# Mutating a minibinder against a Peptidase M15C domain

The target is a Peptidase M15C domain-containing protein from Phyllobacteriaceae.

Target sequence: MSVADKVRALVERVAERQSVLPDPKRAKRVFPLLPPPLVLDPFEVKPVLIKETGYSQALAGIVDTEFIKTVRYGEQQYRADALGAHPIIIEFSTLLVRRMRALGVPMFPHSIWRGEAEQNAAYRRGTSDAQYPESPHNRGCAVDVIHSRKAWDLTARQWLLIGHVGKEIAASKGWKLVWGGDWRKKPTDEIGWDPAHWELASWRSHAMARLPPPVRATR

Starting binder: SEERRRELEETLRELLRDIRREDREVEELLELFQELEEEREEELARRGELSPEGARYTPAEMVVYEELMRVYRQIREDEAEVARVRQALAQ

Structure prediction before any mutation:
Amino acid sequence: MSVADKVRALVERVAERQSVLPDPKRAKRVFPLLPPPLVLDPFEVKPVLIKETGYSQALAGIVDTEFIKTVRYGEQQYRADALGAHPIIIEFSTLLVRRMRALGVPMFPHSIWRGEAEQNAAYRRGTSDAQYPESPHNRGCAVDVIHSRKAWDLTARQWLLIGHVGKEIAASKGWKLVWGGDWRKKPTDEIGWDPAHWELASWRSHAMARLPPPVRATR
Amino acid sequence: SEERRRELEETLRELLRDIRREDREVEELLELFQELEEEREEELARRGELSPEGARYTPAEMVVYEELMRVYRQIREDEAEVARVRQALAQ
Repeated sequence: MSVADKVRALVERVAERQSVLPDPKRAKRVFPLLPPPLVLDPFEVKPVLIKETGYSQALAGIVDTEFIKTVRYGEQQYRADALGAHPIIIEFSTLLVRRMRALGVPMFPHSIWRGEAEQNAAYRRGTSDAQYPESPHNRGCAVDVIHSRKAWDLTARQWLLIGHVGKEIAASKGWKLVWGGDWRKKPTDEIGWDPAHWELASWRSHAMARLPPPVRATR
Repeated sequence: SEERRRELEETLRELLRDIRREDREVEELLELFQELEEEREEELARRGELSPEGARYTPAEMVVYEELMRVYRQIREDEAEVARVRQALAQ
């Protein structure tokens, strides 16, 4: 089936769905506007392999299975503004959070889309080297994923574990992502300077406007 | 109740099946979105135009994107329901 045929089929499916009256039992699940908390994970990592790679101590220091059960963990999962972000970034952050949760490690997307005001505030605080619009976050093409309790306060080995998981996800999907944990200032640094950060390699070629940006009917 | 537990277990099974289907839908839609992006980039190159930063996505890309977002919302709702059902089963 050609790409055009796939799009045509999708448009027809969407139109048919919109012409059907909503199921009353499901219609009430729309509020709040933020997505509901994530469920504990079906993904598993082989513990023996992790022990044998020398990451077991790093992992033990970031496990917090009790926090994963909390409402606050769930609220964190929709802290970042993902509306209009590139779908690879949204899916990548979802998969990374799920994989880390399978290991007992609570993480969440802290930042995805940043508008002009937020970006320039980050620049003024020194948490970003870029002024608007020179960050991939300004095009919805980046995500910062951090620990739910420790935020950025992880060891280099802990960040390297997370980076390994993220790279495995990207490789399995054929996605061209760049990880800020590889941005070493000195060749001898154990970790790069922005280890929470993941971006599309191609972010500079993407639209400045959100996807989908335009008019939303108010309710 | 054993009847209530059986009902909850059946509900959980249905939810997990729905989430697996929704995950497959995301994979298919994301592939379609990437194909559309590639076609747009190839068309710009064929015209000999420099690709300006901030080029707009096509209407087809927007249709696929909106459907992706709908499926993500459905997954999140279903995952929340899984959590509630598992909590009830633990009691």

All structures and binding effects described here come from computer prediction, not from experiments.

## The second helix

Problem: What does M62Y/R86I do to the starting binder, our first template? Its Met62 rests against the target's Leu211 and Pro212, while its Arg86 grazes the target's Val39 and Leu40.

Solution: The pair is predicted to be neutral, so the template stays. Tyr62 keeps methionine's partners and Ile86 finds no lasting contact, suggesting that the ring adds little.

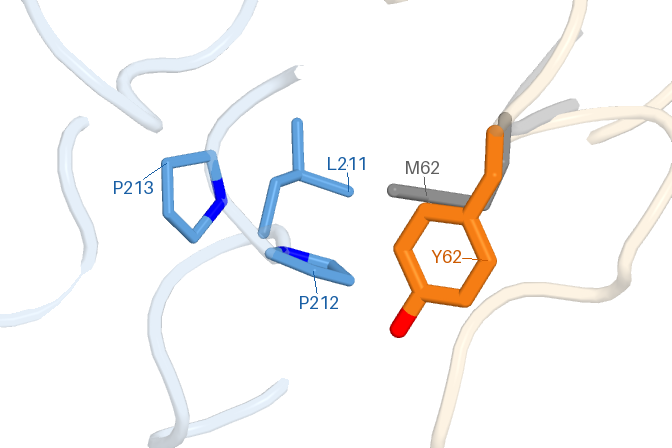
M62Y beside the target's Leu211, Pro212 and Pro213, with the old side chain gray, the new one orange and target residues blue. Each close-up shows one of several predicted models, with close polar atoms joined by dashes; the text follows the consensus of the predictions, so the two can differ.

Problem: How does V63F/Y65V/E66M/E79I fare? Binder Val63 touches the target's Leu10 and Val11, while binder Tyr65 covers the target's Pro87 and hydrogen-bonds to its Gly84, Ala85 and Leu211 backbone. Binder Glu66 meets target Pro212, and binder Glu79 forms a salt bridge with target Arg98.

Solution: It comes out far behind in the prediction and is dropped. The binder cannot be placed reliably. Lost polar bonds or crowding at position 63 could be responsible, but the mutations cannot be separated.

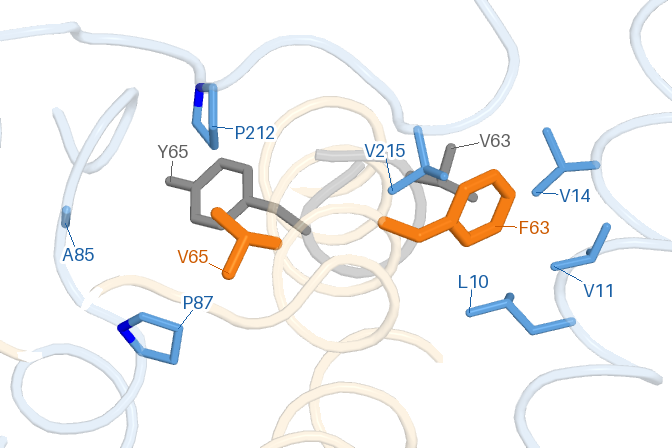
Y65V and V63F with target residues including Leu10, Val11, Ala85 and Pro87.

Problem: What about E67F/I75F? The binder's Glu67 touches the target's Leu10 and pairs with its Arg17; binder Ile75 only brushes target Arg98.

Solution: This is predicted to weaken binding greatly and is discarded. Phe67 reaches the target's Val11, Val14 and Ala15, and Phe75 meets its Arg98. However, the Arg17 salt bridge is gone and binder Val64 leaves target Leu10. The added hydrophobic contact may not repay those losses.

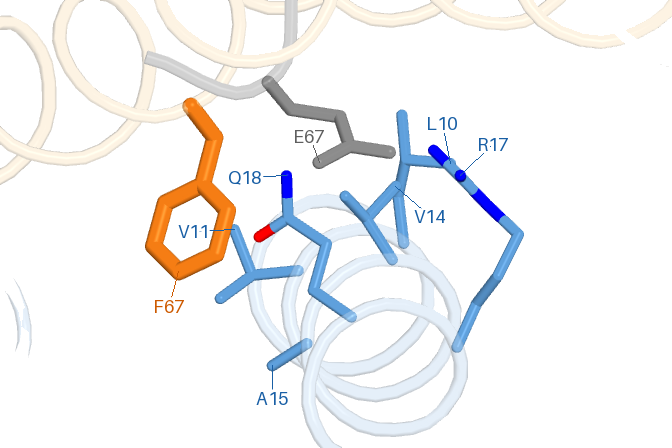
E67F among the target's Leu10, Val11, Val14, Ala15 and Arg17.

## The connecting loop and the helices around it

Problem: What follows from A55R, where the binder's loop residue Ala55 lightly touches the target's Ala207?

Solution: The prediction is neutral, and the template is unchanged. Arg55 hydrogen-bonds to the backbone of the target's Ser205, but such a bond may barely repay the cost of restraining a flexible side chain.

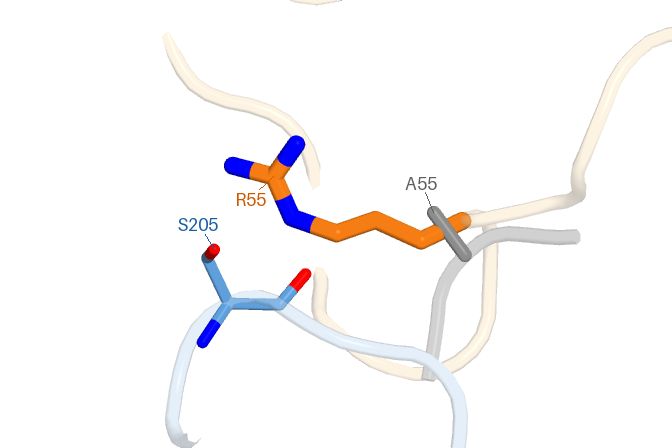
A55R next to the target's Ser205.

Problem: How does R76V fare, given that the binder's Arg76 lies against the target's Pro36?

Solution: It too is predicted to be neutral and is not kept. The binder shifts, bringing Val76 against the target's Tyr78. Binder Glu79 gains a salt bridge to target Arg101, while binder Tyr57 loses its hydrogen bond to target His206, so the changes may cancel.

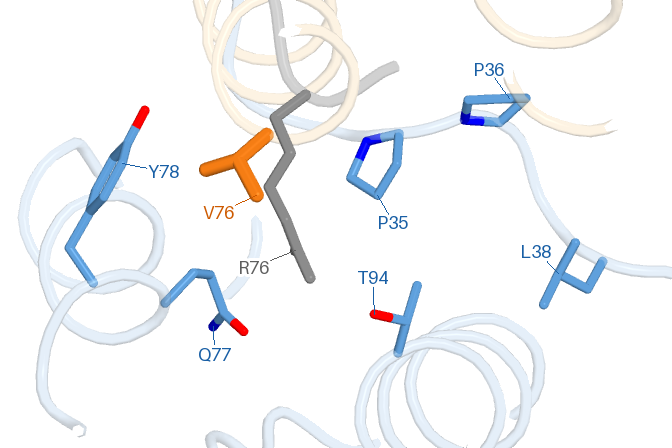
R76V with the target's Pro36, Gln77, Tyr78 and Thr94.

Problem: What does E37L/E39F/V63W/M69L do? The binder's Glu37 hydrogen-bonds to the target's His86. Its Glu39 touches target Val3, its Val63 target Leu10 and Val11, and its Met69 target Ile90.

Solution: The set is predicted to be strongly deleterious and is rejected, with no dependable binding geometry. As in the second round, an aromatic ring at position 63 may be too bulky, though other mutations again accompany it.

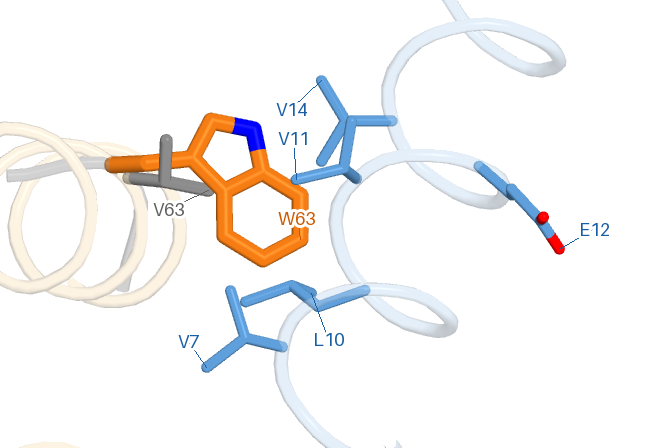
V63W laid onto the template's pose, near the target's Val7, Leu10, Val11 and Val14.

Problem: What happens with E53A? The binder's loop residue Glu53 only skims the target's Arg139 and Arg204.

Solution: E53A is predicted to strengthen binding and enters the template. Ala53 still grazes target Arg139, but the binder shifts: its Ser51 hydrogen-bonds to the target's Ser205 backbone, its Ala55 forms a backbone bond with target Met208, and its Asp18 pairs with target Arg29. Removing an acid near arginines is a surprising gain, perhaps reflecting a better seated loop.

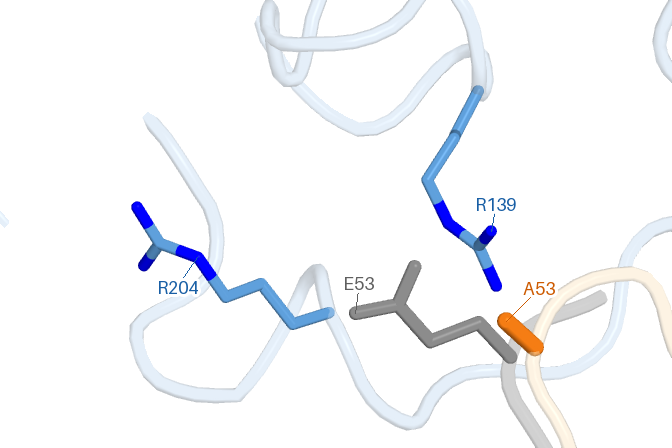
E53A near the target's Arg139 and Arg204.

## Along both helices

Problem: What does T11I do at the binder's Thr11, a first-helix residue with no steady target partner?

Solution: The predicted effect is neutral, leaving the template as it is. Ile11 just reaches the target's Val30, probably burying too little surface to matter.

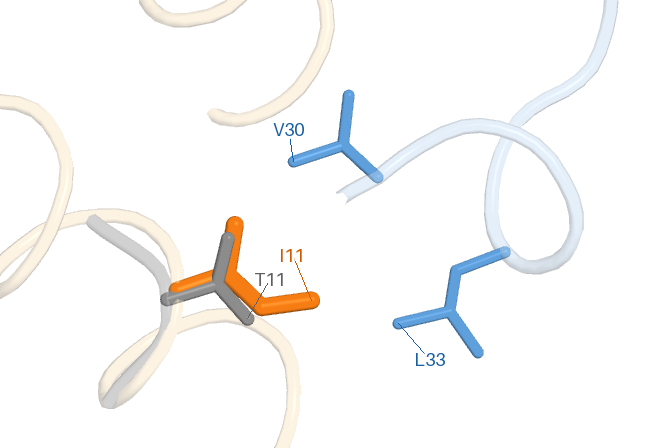
T11I with the target's Val30 and Leu33.

Problem: And T11I/R20A/E39Q/A80L? Binder Thr11 has no partner, while Arg20 and Ala80 graze the target's Glu44 and Pro32, respectively, and binder Glu39 touches target Val3.

Solution: This combination comes out ahead in the prediction and becomes the template. The binder shifts, and its Leu80 settles against the target's Gly74 and Glu75. Gln39 keeps target Val3, while Ile11 and Ala20 make no lasting contact. Leucine's longer hydrophobic reach is a plausible contributor, but it is not tested alone.

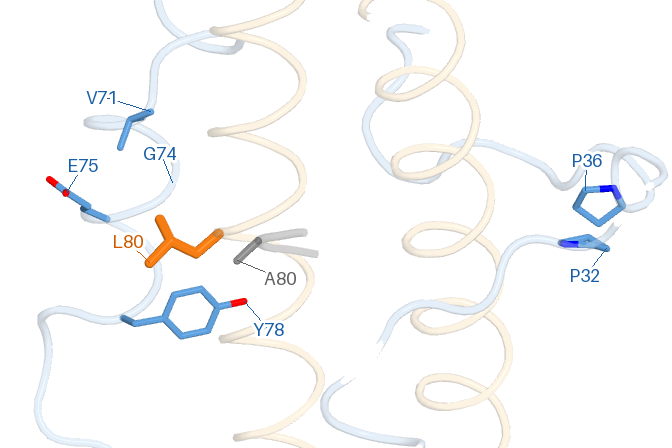
A80L with target residues including Pro32, Val71, Gly74, Glu75 and Tyr78.

Problem: How does L32Q/V64I/Y65A/Q87F fare? Binder Leu32 nestles against the target's Val3, Lys6 and Val7, and binder Val64 against its Leu10. Binder Tyr65 bonds to the target's Gly84 and Ala85 backbone and covers Pro87, while binder Gln87 touches target Val71.

Solution: Predicted binding weakens sharply, and the template stands. No trustworthy pose emerges. Making Leu32 polar and removing Tyr65's ring and hydroxyl could each undermine the interface.

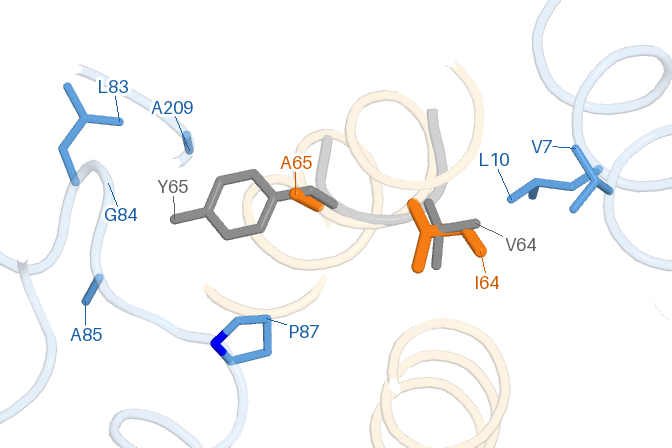
Y65A and V64I laid onto the template's pose, near the target's Leu10, Gly84, Ala85 and Pro87.

Problem: What about V63I/A83I? The binder's Val63 sits on the target's Leu10 and Val11, and its Ala83 hardly reaches the target's Lys69, Thr70 and Val71.

Solution: The pair is predicted to be beneficial and is carried forward. Ile63 keeps valine's partners, and Ile83 fits against the target's Phe43, Thr70 and Val71. Binder Arg76 also gains a hydrogen bond to target Thr94. Modest hydrophobic growth probably fills spare room, although neither mutation can take sole credit.

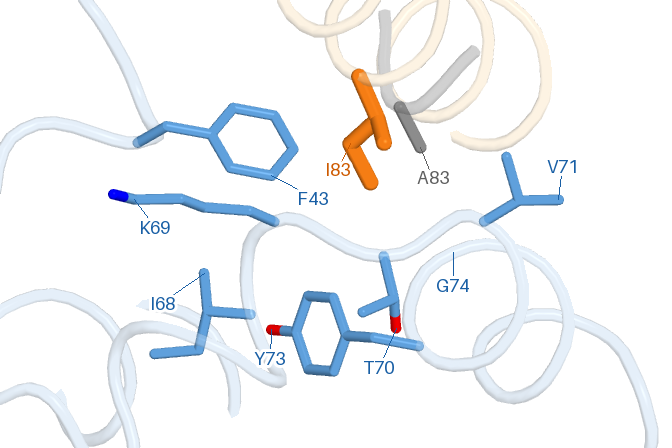
A83I with target residues including Phe43, Lys69, Thr70 and Val71.

## The first helix and the loop

Problem: What does F33I/Q34S change? The binder's Phe33 rests on the target's Pro87, and its Gln34 brushes the target's Ile88 and Trp175.

Solution: The result is predicted to be neutral and is not adopted. Ile33 only grazes Pro87, and Ser34 has no steady partner. Binder Glu37 trades its hydrogen bond with target His86 for a salt bridge with target Arg210, which may compensate.

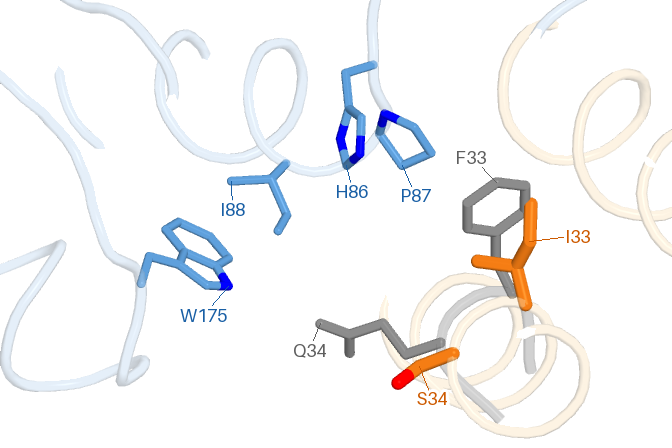
F33I and Q34S beside the target's His86, Pro87, Ile88 and Trp175.

Problem: How does S51N fare, with the binder's Ser51 now only lightly touching the target's Ser205?

Solution: It comes out level in the prediction, so Ser51 stays. Asn51 makes no lasting contact, suggesting that this side chain contributes little.

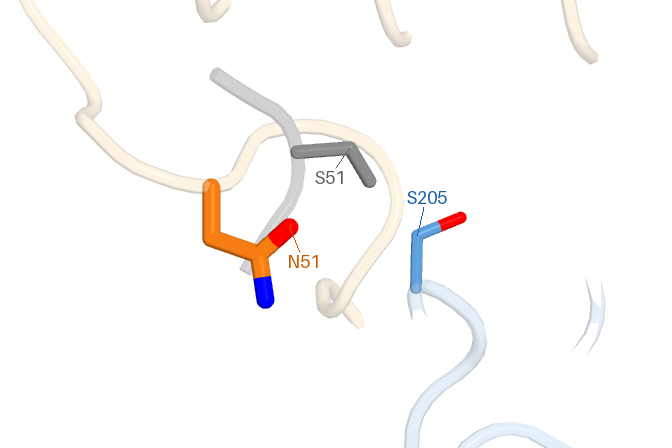
S51N near the target's Ser205.

Problem: What is the effect of E35Q? The binder's Glu35 touches the target's Val3 and forms a salt bridge with its Lys6.

Solution: Predicted binding is essentially unchanged, and so is the template. Gln35 keeps the Val3 contact without the salt bridge, which therefore seems dispensable, perhaps because water screens it.

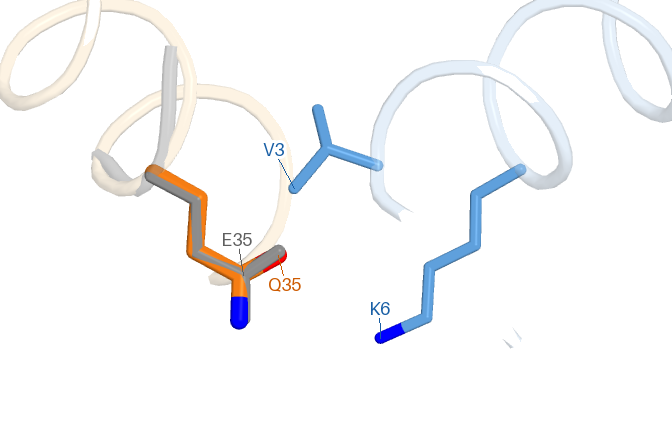
E35Q with the target's Val3 and Lys6.

## Charged and aromatic contacts across the interface

Problem: What about E35Q/E67Y/E79P/L80V? Binder Glu35 pairs with target Lys6, Glu67 with target Arg17, and Glu79 with target Arg98 and Arg101. Binder Leu80 contacts the target's Val71, Gly74 and Tyr78.

Solution: The variant falls far behind in the prediction and is dropped, with its placement uncertain. E35Q is neutral alone, so suspicion falls on the others. They remove the arginine pairings, shorten Leu80 and put a proline where it could disrupt the helix.

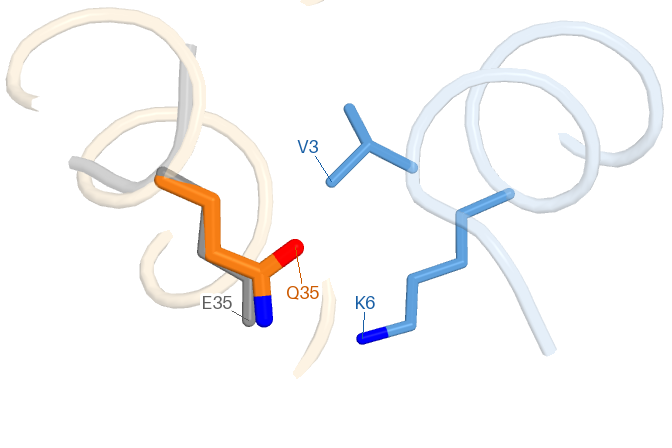
E35Q laid onto the template's pose, beside the target's Val3 and Lys6.

Problem: What does R17M/A55V do? The binder's Arg17 grazes the target's Val39, and its Ala55 shares a backbone hydrogen bond with the target's Met208.

Solution: A neutral prediction leaves the template in place. Met17 sits closer against target Val39, and Val55 adds contact with target Ala207 while keeping the backbone bond. With arginine also neutral earlier, position 55 seems to care little about its side chain.

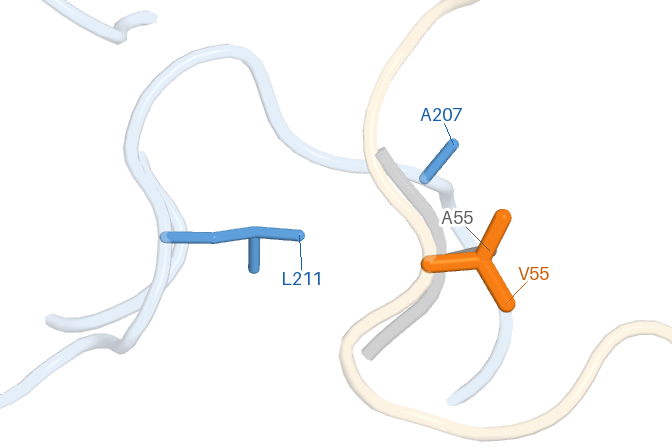
A55V with the target's Ala207 and Leu211.

Problem: How does L32F/R56K/R76S/E79Q fare? Binder Leu32 touches the target's Val3, Lys6 and Val7, and binder Arg56 its Leu211. Binder Arg76 lies along the target's Gln77 and Tyr78 and bonds to Thr94, while binder Glu79 pairs with target Arg98 and Arg101.

Solution: The set is predicted to be highly deleterious and is not kept. The binder shifts: Phe32 loses target Val3, Lys56 moves to target Ala209, Ser76 retains only target Tyr78, and Gln79 merely brushes target Arg98. The loop's backbone bond from Ala55 also goes. Losing the salt bridges may matter most, since R76V is neutral on an earlier template, but no mutation is isolated.

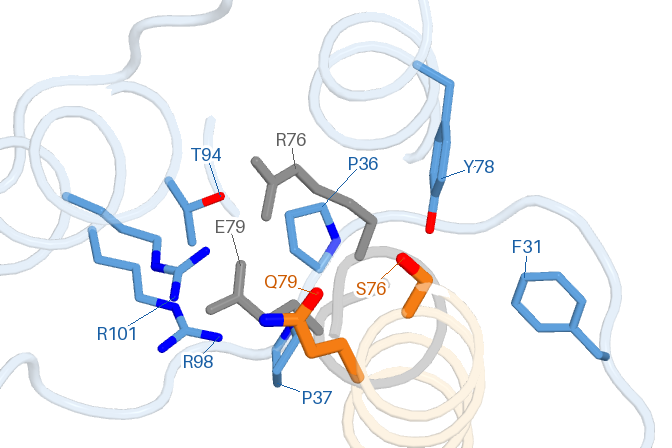
R76S and E79Q with target residues including Tyr78, Thr94, Arg98 and Arg101.

Problem: What happens with Y57F/Y72F? Binder Tyr57 lies along the target's Ala207, Met208 and Ala209, with a backbone bond to Met208. Binder Tyr72 touches the target's Ile90 and hydrogen-bonds to its Glu91.

Solution: The pair is predicted to be neutral and is not adopted. Phe57 keeps its contacts and adds target His86; Phe72 loses the hydrogen bond but adds target Pro87. The rings probably matter more than the hydroxyls.

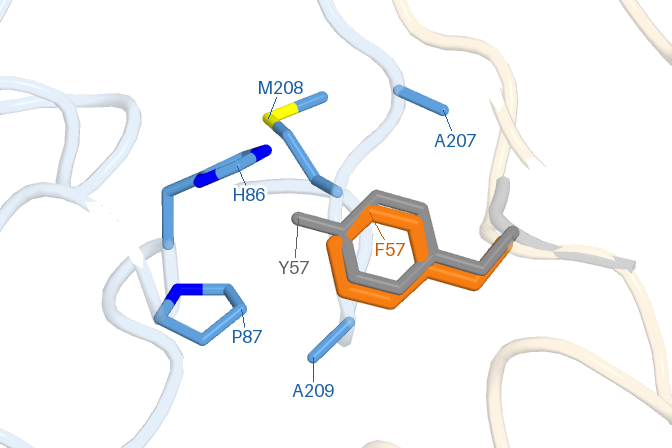
Y57F with the target's His86, Pro87, Ala207, Met208 and Ala209.

## The whole interface

The best design carries T11I/R20A/E39Q/E53A/V63I/A80L/A83I. It comes out far ahead of the starting binder in the prediction, with a confidently modelled interface.

Final binder: SEERRRELEEILRELLRDIAREDREVEELLELFQELEEQREEELARRGELSPAGARYTPAEMIVYEELMRVYRQIREDELEVIRVRQALAQ

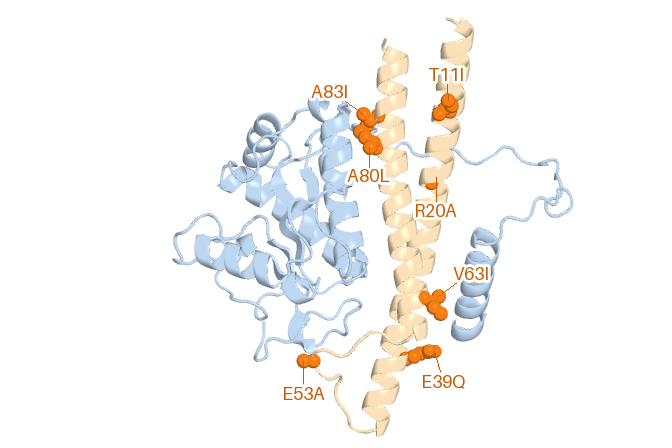
The final complex, with the target pale blue, the binder pale orange and side chains that differ from the start as orange spheres.

The predictions favor aliphatic side chains against the target's first helix: binder Leu32 and Leu36 at Val3 and Val7, and binder Ile63 and Val64 at Leu10. They also favor binder Leu80 and Ile83 on the target patch around Phe43, Val71 and Tyr78. In the binder's loop, alanine is preferred to glutamate at 53, and positions 55 and 57 hold target Met208 through their backbones.

Every leading design keeps binder Tyr65 at the target's Gly84, Ala85 and Pro87, Glu67 at its Arg17, and Glu79 at its Arg98. Binder positions 57 and 72 accept phenylalanine as well as tyrosine, and the charge at 35 appears optional.

The predictions argue against aromatic bulk at binder position 63, shrinking Tyr65, replacing Leu32, or removing the acids at 67 and 79. Each of these warnings comes from combined mutations, so the role of any single position remains an inference.